# Designing a minibinder for a conjugal transfer protein

The target is a conjugal transfer protein from Bacillota.

Target sequence: MTKTASNGTVDSDTVQEVTEFLETFFTFYPTAPDKELAYYVKDNALPPIRRNYIFSELINPVFQKSGHQLQVWISVKYRDETTKGEQISQYVLTLEKDMNWMIVQ

Starting binder sequence: SLFPKNLTKEEIEYIYKKFIDNKDYKMAYKLYRFIIKNKKHQEYHAKLSTKLRERIFDALYKYKEIIKKEKKLNQ

Structure prediction before any mutation:
Amino acid sequence: MTKTASNGTVDSDTVQEVTEFLETFFTFYPTAPDKELAYYVKDNALPPIRRNYIFSELINPVFQKSGHQLQVWISVKYRDETTKGEQISQYVLTLEKDMNWMIVQ
Amino acid sequence: SLFPKNLTKEEIEYIYKKFIDNKDYKMAYKLYRFIIKNKKHQEYHAKLSTKLRERIFDALYKYKEIIKKEKKLNQ
């Protein structure tokens, strides 16, 4: 379970649910075909990366609620299977939940 | 439990294809939910062929629409 920080406006159950969503998403994201990516990402808010990356962990996620949306600042640690090195990528994501969590920007 | 606690990549592949071929989208969704709860199963999913991953998510989208329609009717 990745440690998280919150500004106090997002309840712990929501933080846990979103963290699990993001861990799943970033496990699938590096190699996801477009149809799979579209299940999680609205309107191509994140581009495909098509890299041989294996998700390792979320680093220092910060959550902020904004109306019906949740904004997340996060670093994602990957293992690059081509180089066997580490890659850390930073993301600022806006999430909404309809039936499932989705990245909308 | 609905599925064995630990599935191999080959078992995951076979079971998804079976549900999808039979248009059992609810069971495909239940398998997906089971798969995402286990890190090793997630790793296996990420190694499935592109074609199968597309078929899986087509099935998940179809089930999502079924659920959305049922929720709307129950308003």
């Amino acid at each position: 379970m990745t440690k998280t920080a919150s500004n106090g406006t997002v309840d712990s159950d929501t933080v846990q649910e979103v963290t699990e969503f993001l861990e799943t998403f970033f496990t699938f994201y590096p190699t996801a075909p477009d149809k799979e990516l579209a299940y999680y990402v609205k309107d191509n808010a994140l581009p495909p990366i098509r890299r041989n990356y294996i998700f390792s962990e979320l680093i220092n996620p910060v959550f902020q609620k904004s109306g019906h949306q949740l904004q997340v600042w996060i670093s994602v640690k990957y293992r690059d299977e081509t180089t066997k090195g580490e890659q850390i990528s930073q993301y600022v994501l806006t999430l909404e939940k309809d039936m499932n969590w989705m990245i909308v920007q | 439990s609905l599925f064995p606690k630990n599935l191999t990549k080959e078992e995951i592949e076979y079971i998804y294809k079976k549900f999808i071929d039979n248009k059992d989208y609810k069971m495909a969704y239940k398998l997906y939910r089971f798969i995402i709860k286990n890190k090793k199963h997630q790793e296996y999913h990420a190694k499935l062929s592109t074609k199968l991953r597309e078929r899986i998510f087509d099935a998940l989208y179809k089930y999502k629409e079924i659920i959305k329609k049922e929720k709307k009717l129950n308003q």

All structures and outcomes here are computed predictions rather than experimental measurements.

## Round 1

Is it correct that a binder with His45Tyr, Arg53Gln and Asp58Tyr is predicted to outperform the starting design, our first incumbent?

Incorrect; it underperforms by a wide margin, with no reliable binding arrangement. Originally, the binder's His45 and Arg53 both engage target Glu36, while its Asp58 pairs with target Lys35. Losing salt bridges plausibly hurts, though no single substitution can be blamed.

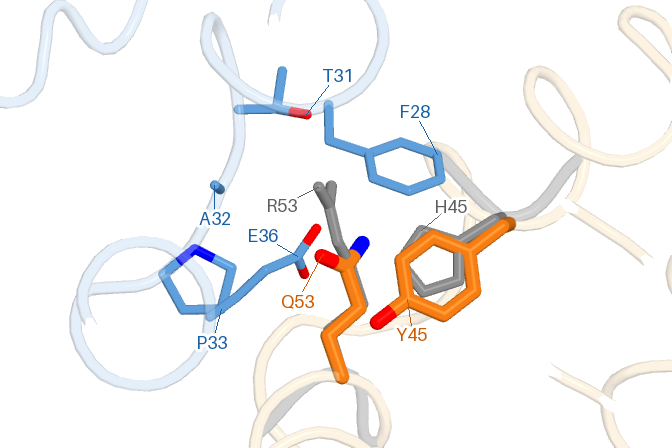
Arg53Gln and His45Tyr near target Phe28, Thr31 and Glu36, with old side chains gray, new ones orange and target residues blue. Throughout, dashed lines are the polar contacts of just the one model drawn; the text goes by what most predictions agree on, which may be fewer bonds.

## Round 2

Assuming the Lys68Arg variant were built, would it be expected to beat the incumbent?

Probably not; it falls far short, and the model cannot place it with confidence. The binder's Lys68 only grazes target Asp98, and arginine keeps the positive charge, so the contacts leave this loss unexplained.

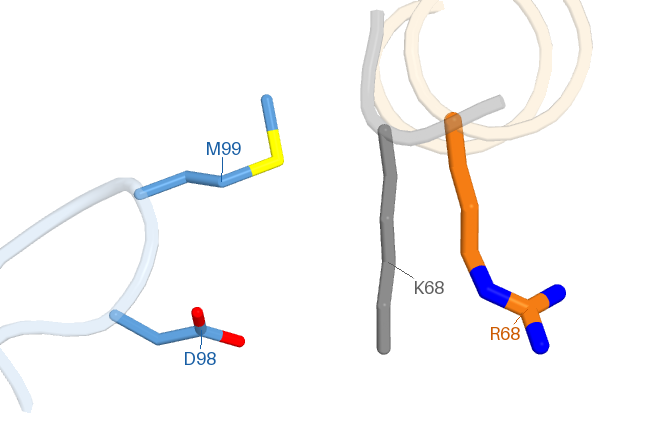
Lys68Arg near target Asp98 and Met99.

## Round 3

Judge the variant with Arg53Ala, Lys64Met and Ile67Val: does predicted binding drop?

Yes, it drops sharply, leaving no dependable complex. In the incumbent, Lys64 hydrogen-bonds to target Asn100 and joins Ile67 against target Met99. Methionine cannot donate that bond, valine is shorter, and alanine lacks Arg53's polar tip; any of these could contribute.

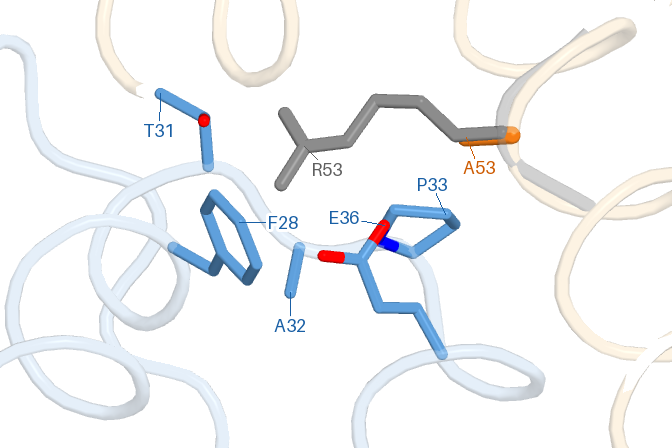
Arg53Ala near target Phe28, Thr31 and Glu36.

## Round 4

Does His45Asp make the binder bind better in the model?

No, it binds far worse and finds no convincing position. His45, in the binder's third helix, rests against target Phe28 and hydrogen-bonds to target Glu36. Aspartate removes the ring and would bring a negative charge near that glutamate, probably a poor match on both sides.

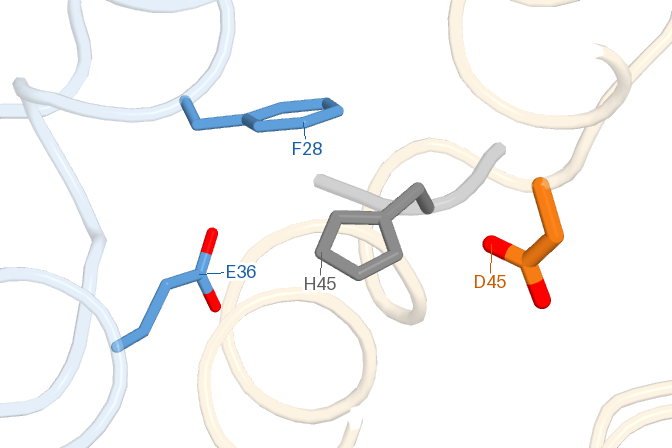
His45Asp near target Phe28 and Glu36.

## Round 5

If Tyr32Trp, Arg53Ser and Phe57Met went into the binder, would the modelled complex be more or less stable?

Much less stable, with an uncertain geometry. The incumbent's Tyr32 hydrogen-bonds to target Tyr40, and its Phe57 lies against target Glu36, Tyr39 and Tyr40. Both change along with Arg53, so their separate costs are unknown.

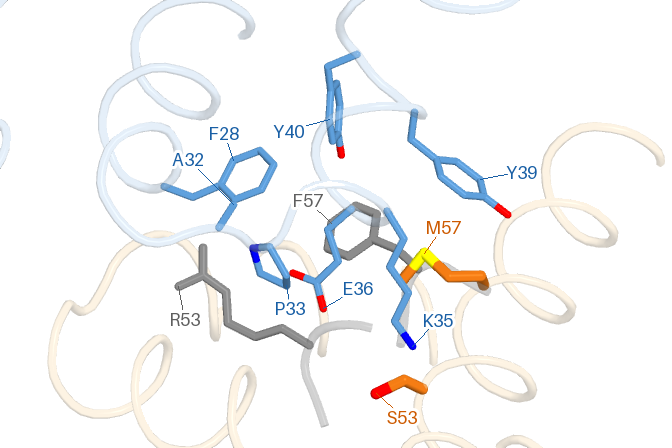
Phe57Met and Arg53Ser near target Phe28, Glu36, Tyr39 and Tyr40.

## Round 6

If Arg53Ile were made, would you predict a stronger or weaker binder?

Far weaker, with no trustworthy placement. From the binder's fourth helix, Arg53 hydrogen-bonds to the target's Thr31 and Phe28 backbone, leans on its Pro33 and forms a salt bridge with its Glu36. This isolated substitution suggests that arginine's reach, charge and hydrogen-bond donors matter, and that hydrophobic bulk cannot replace them.

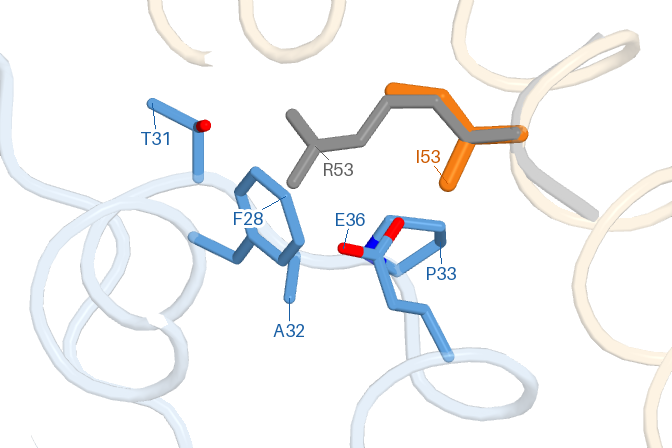
Arg53Ile near target Phe28, Thr31, Pro33 and Glu36.

## Round 7

Is it correct that combining Arg53Phe, Glu54Asn and Lys64Glu outperforms the incumbent in predicted binding?

Incorrect; it underperforms badly, and its position is unresolved. The binder's Glu54 normally sits against target Pro33 and Lys35. Shortening it and reversing the charge at binder position 64 may hurt, but losing Arg53 could be enough.

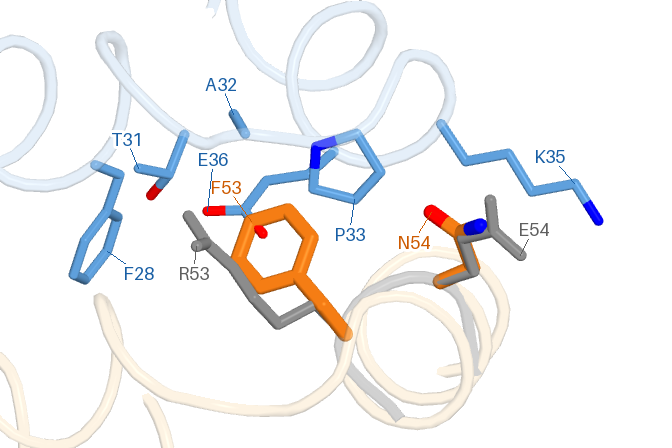
Arg53Phe and Glu54Asn near target Pro33, Lys35 and Glu36.

## Round 8

Assuming the Leu48Phe variant were built, would it be expected to beat the incumbent?

Most likely, yes, and it becomes the new incumbent. Neither leucine nor phenylalanine at this binder loop position makes lasting contact with the target, so the contacts do not explain the gain. The larger ring might steady the binder's own fold.

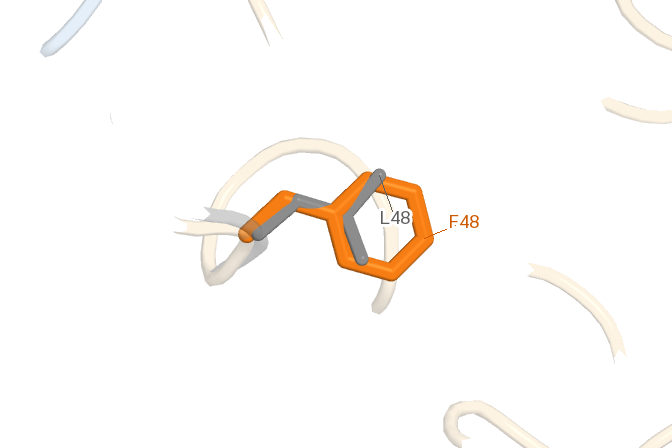
Leu48Phe, with no target residue close enough to be drawn.

## Round 9

Judge the variant with Lys39Ile, Leu60Met and Tyr61Val: does predicted binding drop?

Yes, it drops steeply, and no clear binding mode emerges. The incumbent's Lys39 brushes target Phe55, while its Leu60 and Tyr61 meet target Tyr39. Tyr61 also hydrogen-bonds to the target backbone at Ala38 and Tyr39. Disturbing this patch may matter, but the causes cannot be separated.

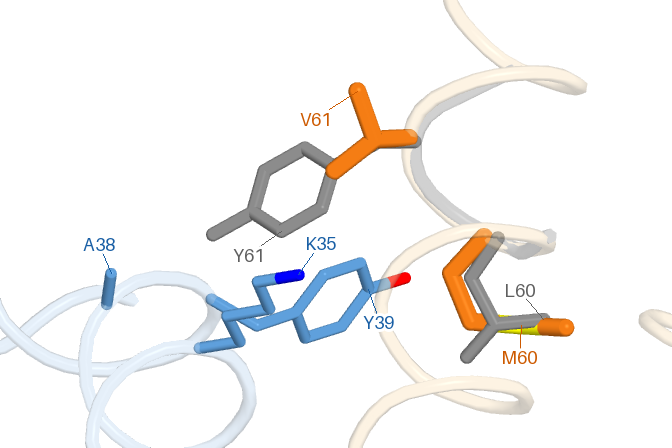
Tyr61Val and Leu60Met near target Lys35, Ala38 and Tyr39.

## Round 10

Does Asp58Met improve the binder's computed binding?

No, it binds much worse, without a credible docking position. Asp58, in the binder's fourth helix, forms a salt bridge with target Lys35. Neutral methionine cannot, which suggests that this site needs a complementary charge.

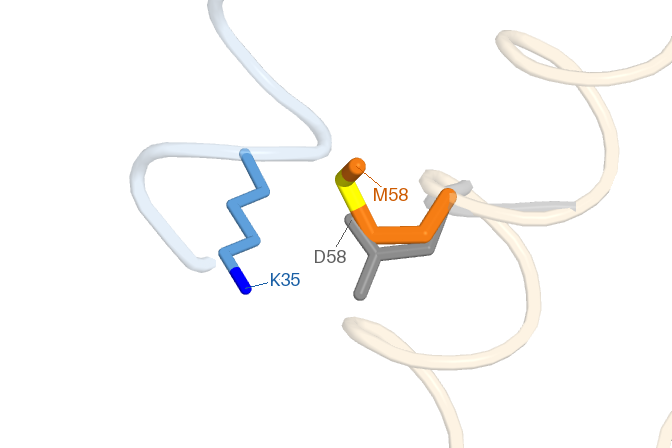
Asp58Met near target Lys35.

## Round 11

If Tyr32Phe, His45Tyr and Lys68Ala went into the binder, would the predicted complex be more or less stable?

Far less stable. The binder's Tyr45 preserves histidine's contacts with target Phe28 and Glu36, and its position 68 has no persistent partner before or after. Its Phe32, lacking a hydroxyl, gives up the hydrogen bond to target Tyr40 and contact with target Tyr39, meeting target Phe28 instead. That is a plausible cause, though not an isolated one.

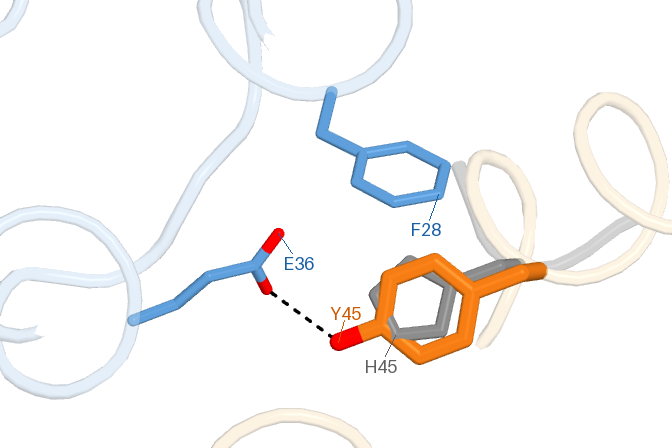
His45Tyr near target Phe28 and Glu36.

## Round 12

If Arg33Leu, Thr50Ile and Tyr61Ala were made, would you predict a stronger or weaker binder?

Stronger, and all three are carried into the new incumbent. Binder position 33 stays out of steady contact, and Ile50 offers target Pro33 a more hydrophobic neighbor than threonine did. Ala61 surrenders tyrosine's backbone hydrogen bonds and only skims target Tyr39.

Elsewhere, the binder's Lys64 gains a salt bridge and a backbone hydrogen bond with target Asp98, while its Tyr32 and Asp58 lose close packing with target Tyr39 and Lys35, respectively. A small repositioning may explain the gain, but no substitution earns individual credit.

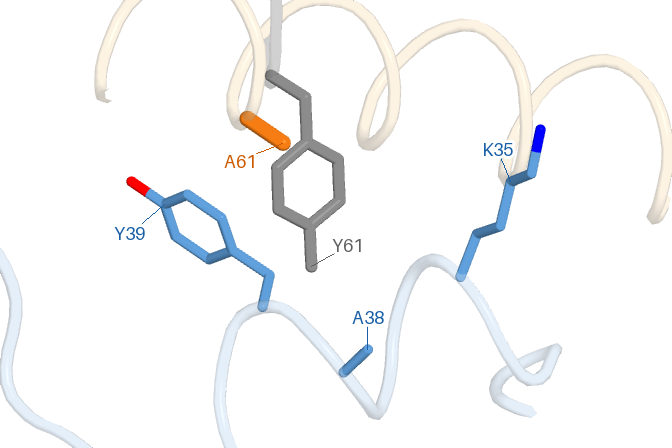
Tyr61Ala near target Lys35, Ala38 and Tyr39.

## Round 13

Is it correct that adding Gln42Phe, Asp58Phe and Leu60Arg is predicted to outperform the incumbent?

Incorrect; it underperforms heavily and cannot be reliably positioned. The incumbent's Gln42 hydrogen-bonds to target Thr24 and lies against target Phe28. Phenylalanines cannot supply that bond or the charge pair with target Lys35, and arginine puts a charge where leucine met target Tyr39. Each could be costly.

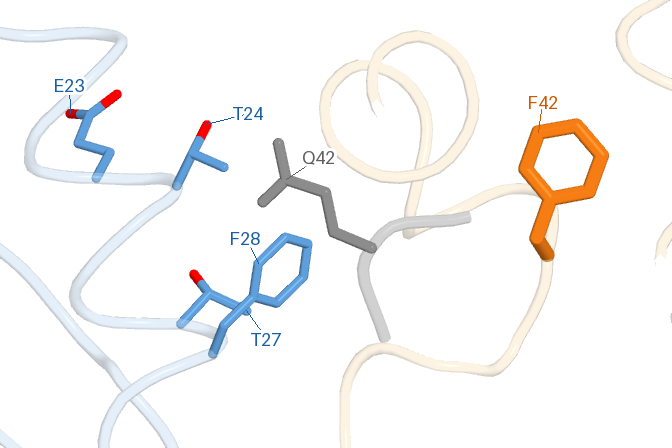
Gln42Phe near target Thr24, Thr27 and Phe28.

## Round 14

Assuming the Ile36Val variant were built, would it be expected to beat the incumbent?

Probably not; they would be about even, so the incumbent stays. From the binder's second helix, either side chain nestles against target Thr24 and Phe28. Isoleucine's extra carbon appears dispensable.

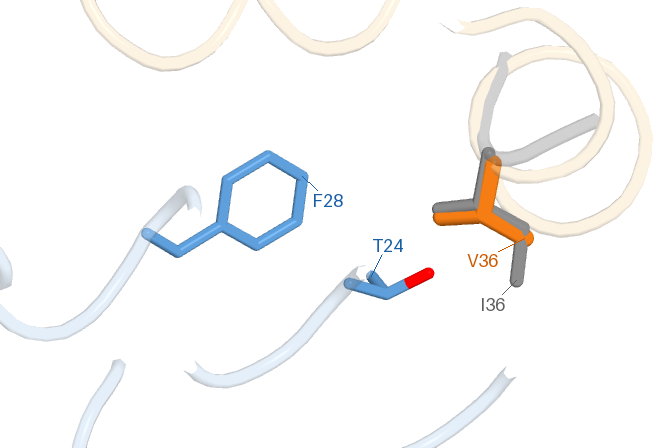
Ile36Val near target Thr24 and Phe28.

## Round 15

Judge the Phe57Ser variant: does predicted binding drop?

No, it holds roughly steady, and the incumbent is retained. Serine still touches target Glu36 but loses target Tyr39 and Tyr40, and the binder's His45 fits less closely against that glutamate. Despite its broad footprint, the phenylalanine ring seems to add little overall.

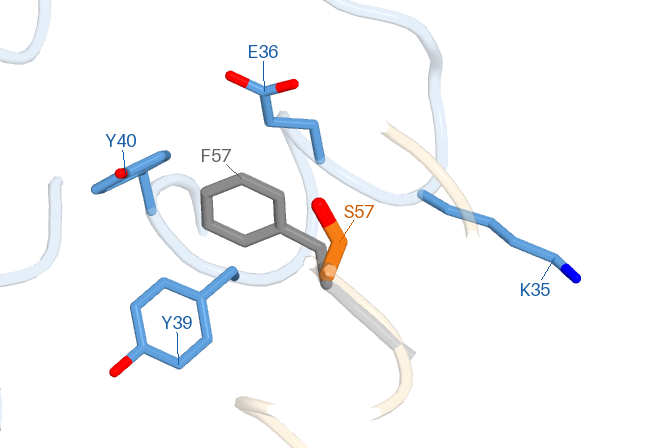
Phe57Ser near target Glu36, Tyr39 and Tyr40.

## Round 16

Do Phe57His, Tyr63Phe and Lys64Glu together improve modelled binding?

No, the variant binds far worse. The binder's His57 keeps target Glu36 and Tyr39 but loses Tyr40, and its positions 63 and 29 lose touch with target Met99. Its Glu64 forfeits lysine's bonds to target Asp98 and Asn100. Since serine is tolerated at binder position 57, disruption at this target loop, including charge repulsion, is the likelier explanation.

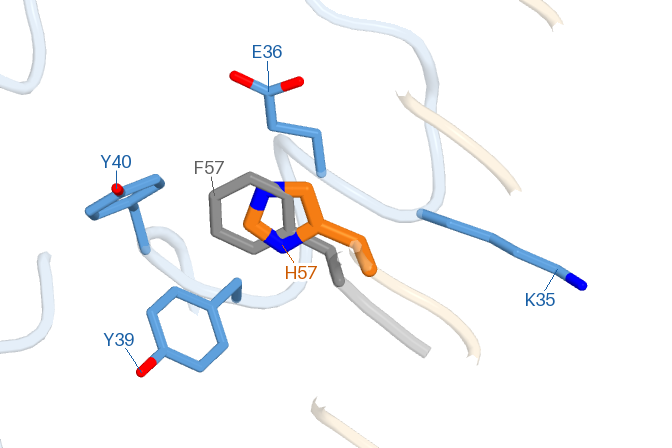
Phe57His near target Glu36, Tyr39 and Tyr40.

## Round 17

If Tyr29Asn, Phe57Asn and Ala61Ile went into the binder, would the computed complex be more or less stable?

Much less stable, with no well-defined arrangement. The incumbent's Tyr29 rests on target Met99, which the smaller asparagine might miss, and isoleucine adds bulk beside target Tyr39. Losing the binder's Phe57 ring is a weaker suspect after round 15, but nothing is isolated.

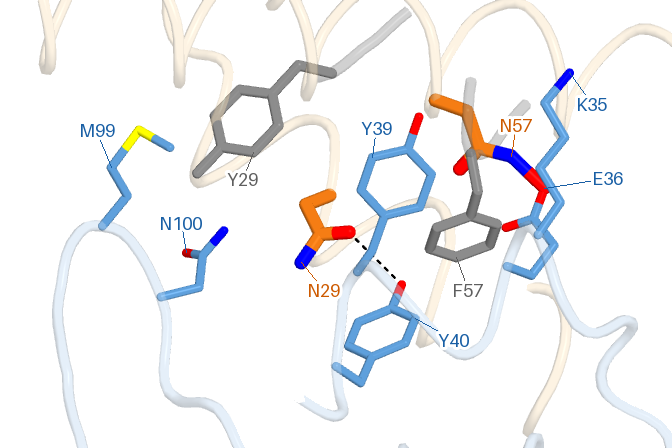
Phe57Asn and Tyr29Asn near target Tyr39, Tyr40 and Met99.

## Round 18

If Tyr32Met were made, would you predict a stronger or weaker binder?

Far weaker, and its placement is uncertain. Methionine lacks the ring and hydroxyl with which the binder's second helix reaches target Tyr40. Together with the tryptophan and phenylalanine variants, this suggests that tyrosine's precisely placed hydrogen bond matters.

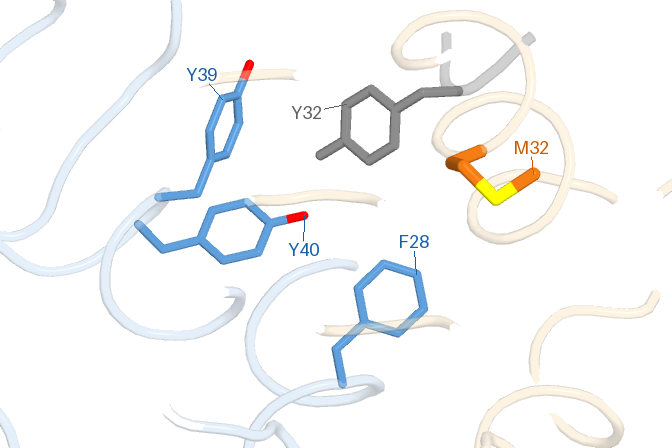
Tyr32Met near target Phe28, Tyr39 and Tyr40.

## Round 19

Is it correct that His45Leu outperforms the incumbent in predicted binding?

Incorrect; it underperforms, though less severely than aspartate did at this position. Leucine keeps contact with target Phe28, joined by the binder's Ala46, but cannot hydrogen-bond to target Glu36. The binder's Lys64 also loses its salt bridge to target Asp98. Hydrophobic contact apparently fills only part of histidine's role.

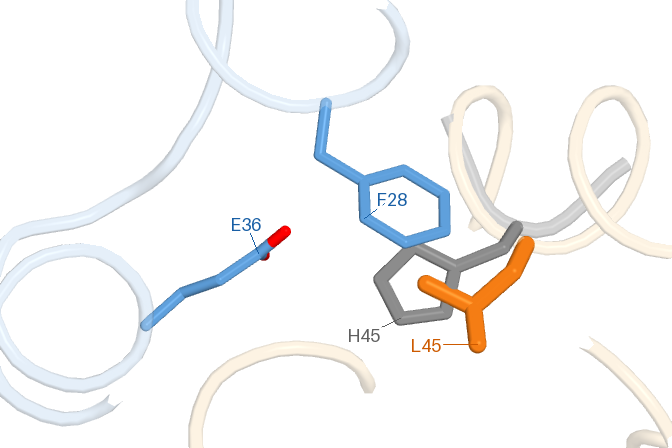
His45Leu near target Phe28 and Glu36.

## What the predictions favor

The best design is the incumbent from round 12, carrying Arg33Leu, Leu48Phe, Thr50Ile and Tyr61Ala. Its interface is modelled with confidence, and its predicted binding is far better than the starting design's.

Final binder sequence: SLFPKNLTKEEIEYIYKKFIDNKDYKMAYKLYLFIIKNKKHQEYHAKFSIKLRERIFDALAKYKEIIKKEKKLNQ

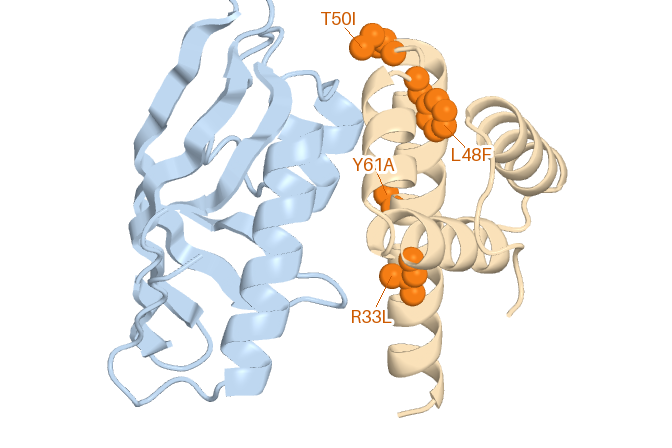
The whole final complex, with the target pale blue, the binder pale orange and side chains that differ from the start as orange spheres.

The predictions favor well-matched polar side chains, most clearly at four binder positions. Arg53 supplies a long, positive hydrogen-bond donor for target Glu36, Thr31 and the Phe28 backbone. His45 combines a ring against target Phe28 with a bond to target Glu36. Asp58 offers target Lys35 a negative charge, and Tyr32 offers target Tyr40 a hydroxyl.

With less direct support, they favor the binder's Gln42 beside target Thr24, its Tyr29 and Tyr63 against target Met99, and its Lys64 and Lys68, which both pair with target Asp98 in the final model. Binder position 36 accepts isoleucine or valine, and position 57 tolerates serine. Phe48 helps for unclear reasons, while Leu33, Ile50 and Ala61 are supported only as a group.

The predictions discourage replacing the key polar residues with hydrophobic ones, placing acidic side chains near target Glu36 or Asp98, and assuming that a conservative swap such as Lys68Arg is harmless.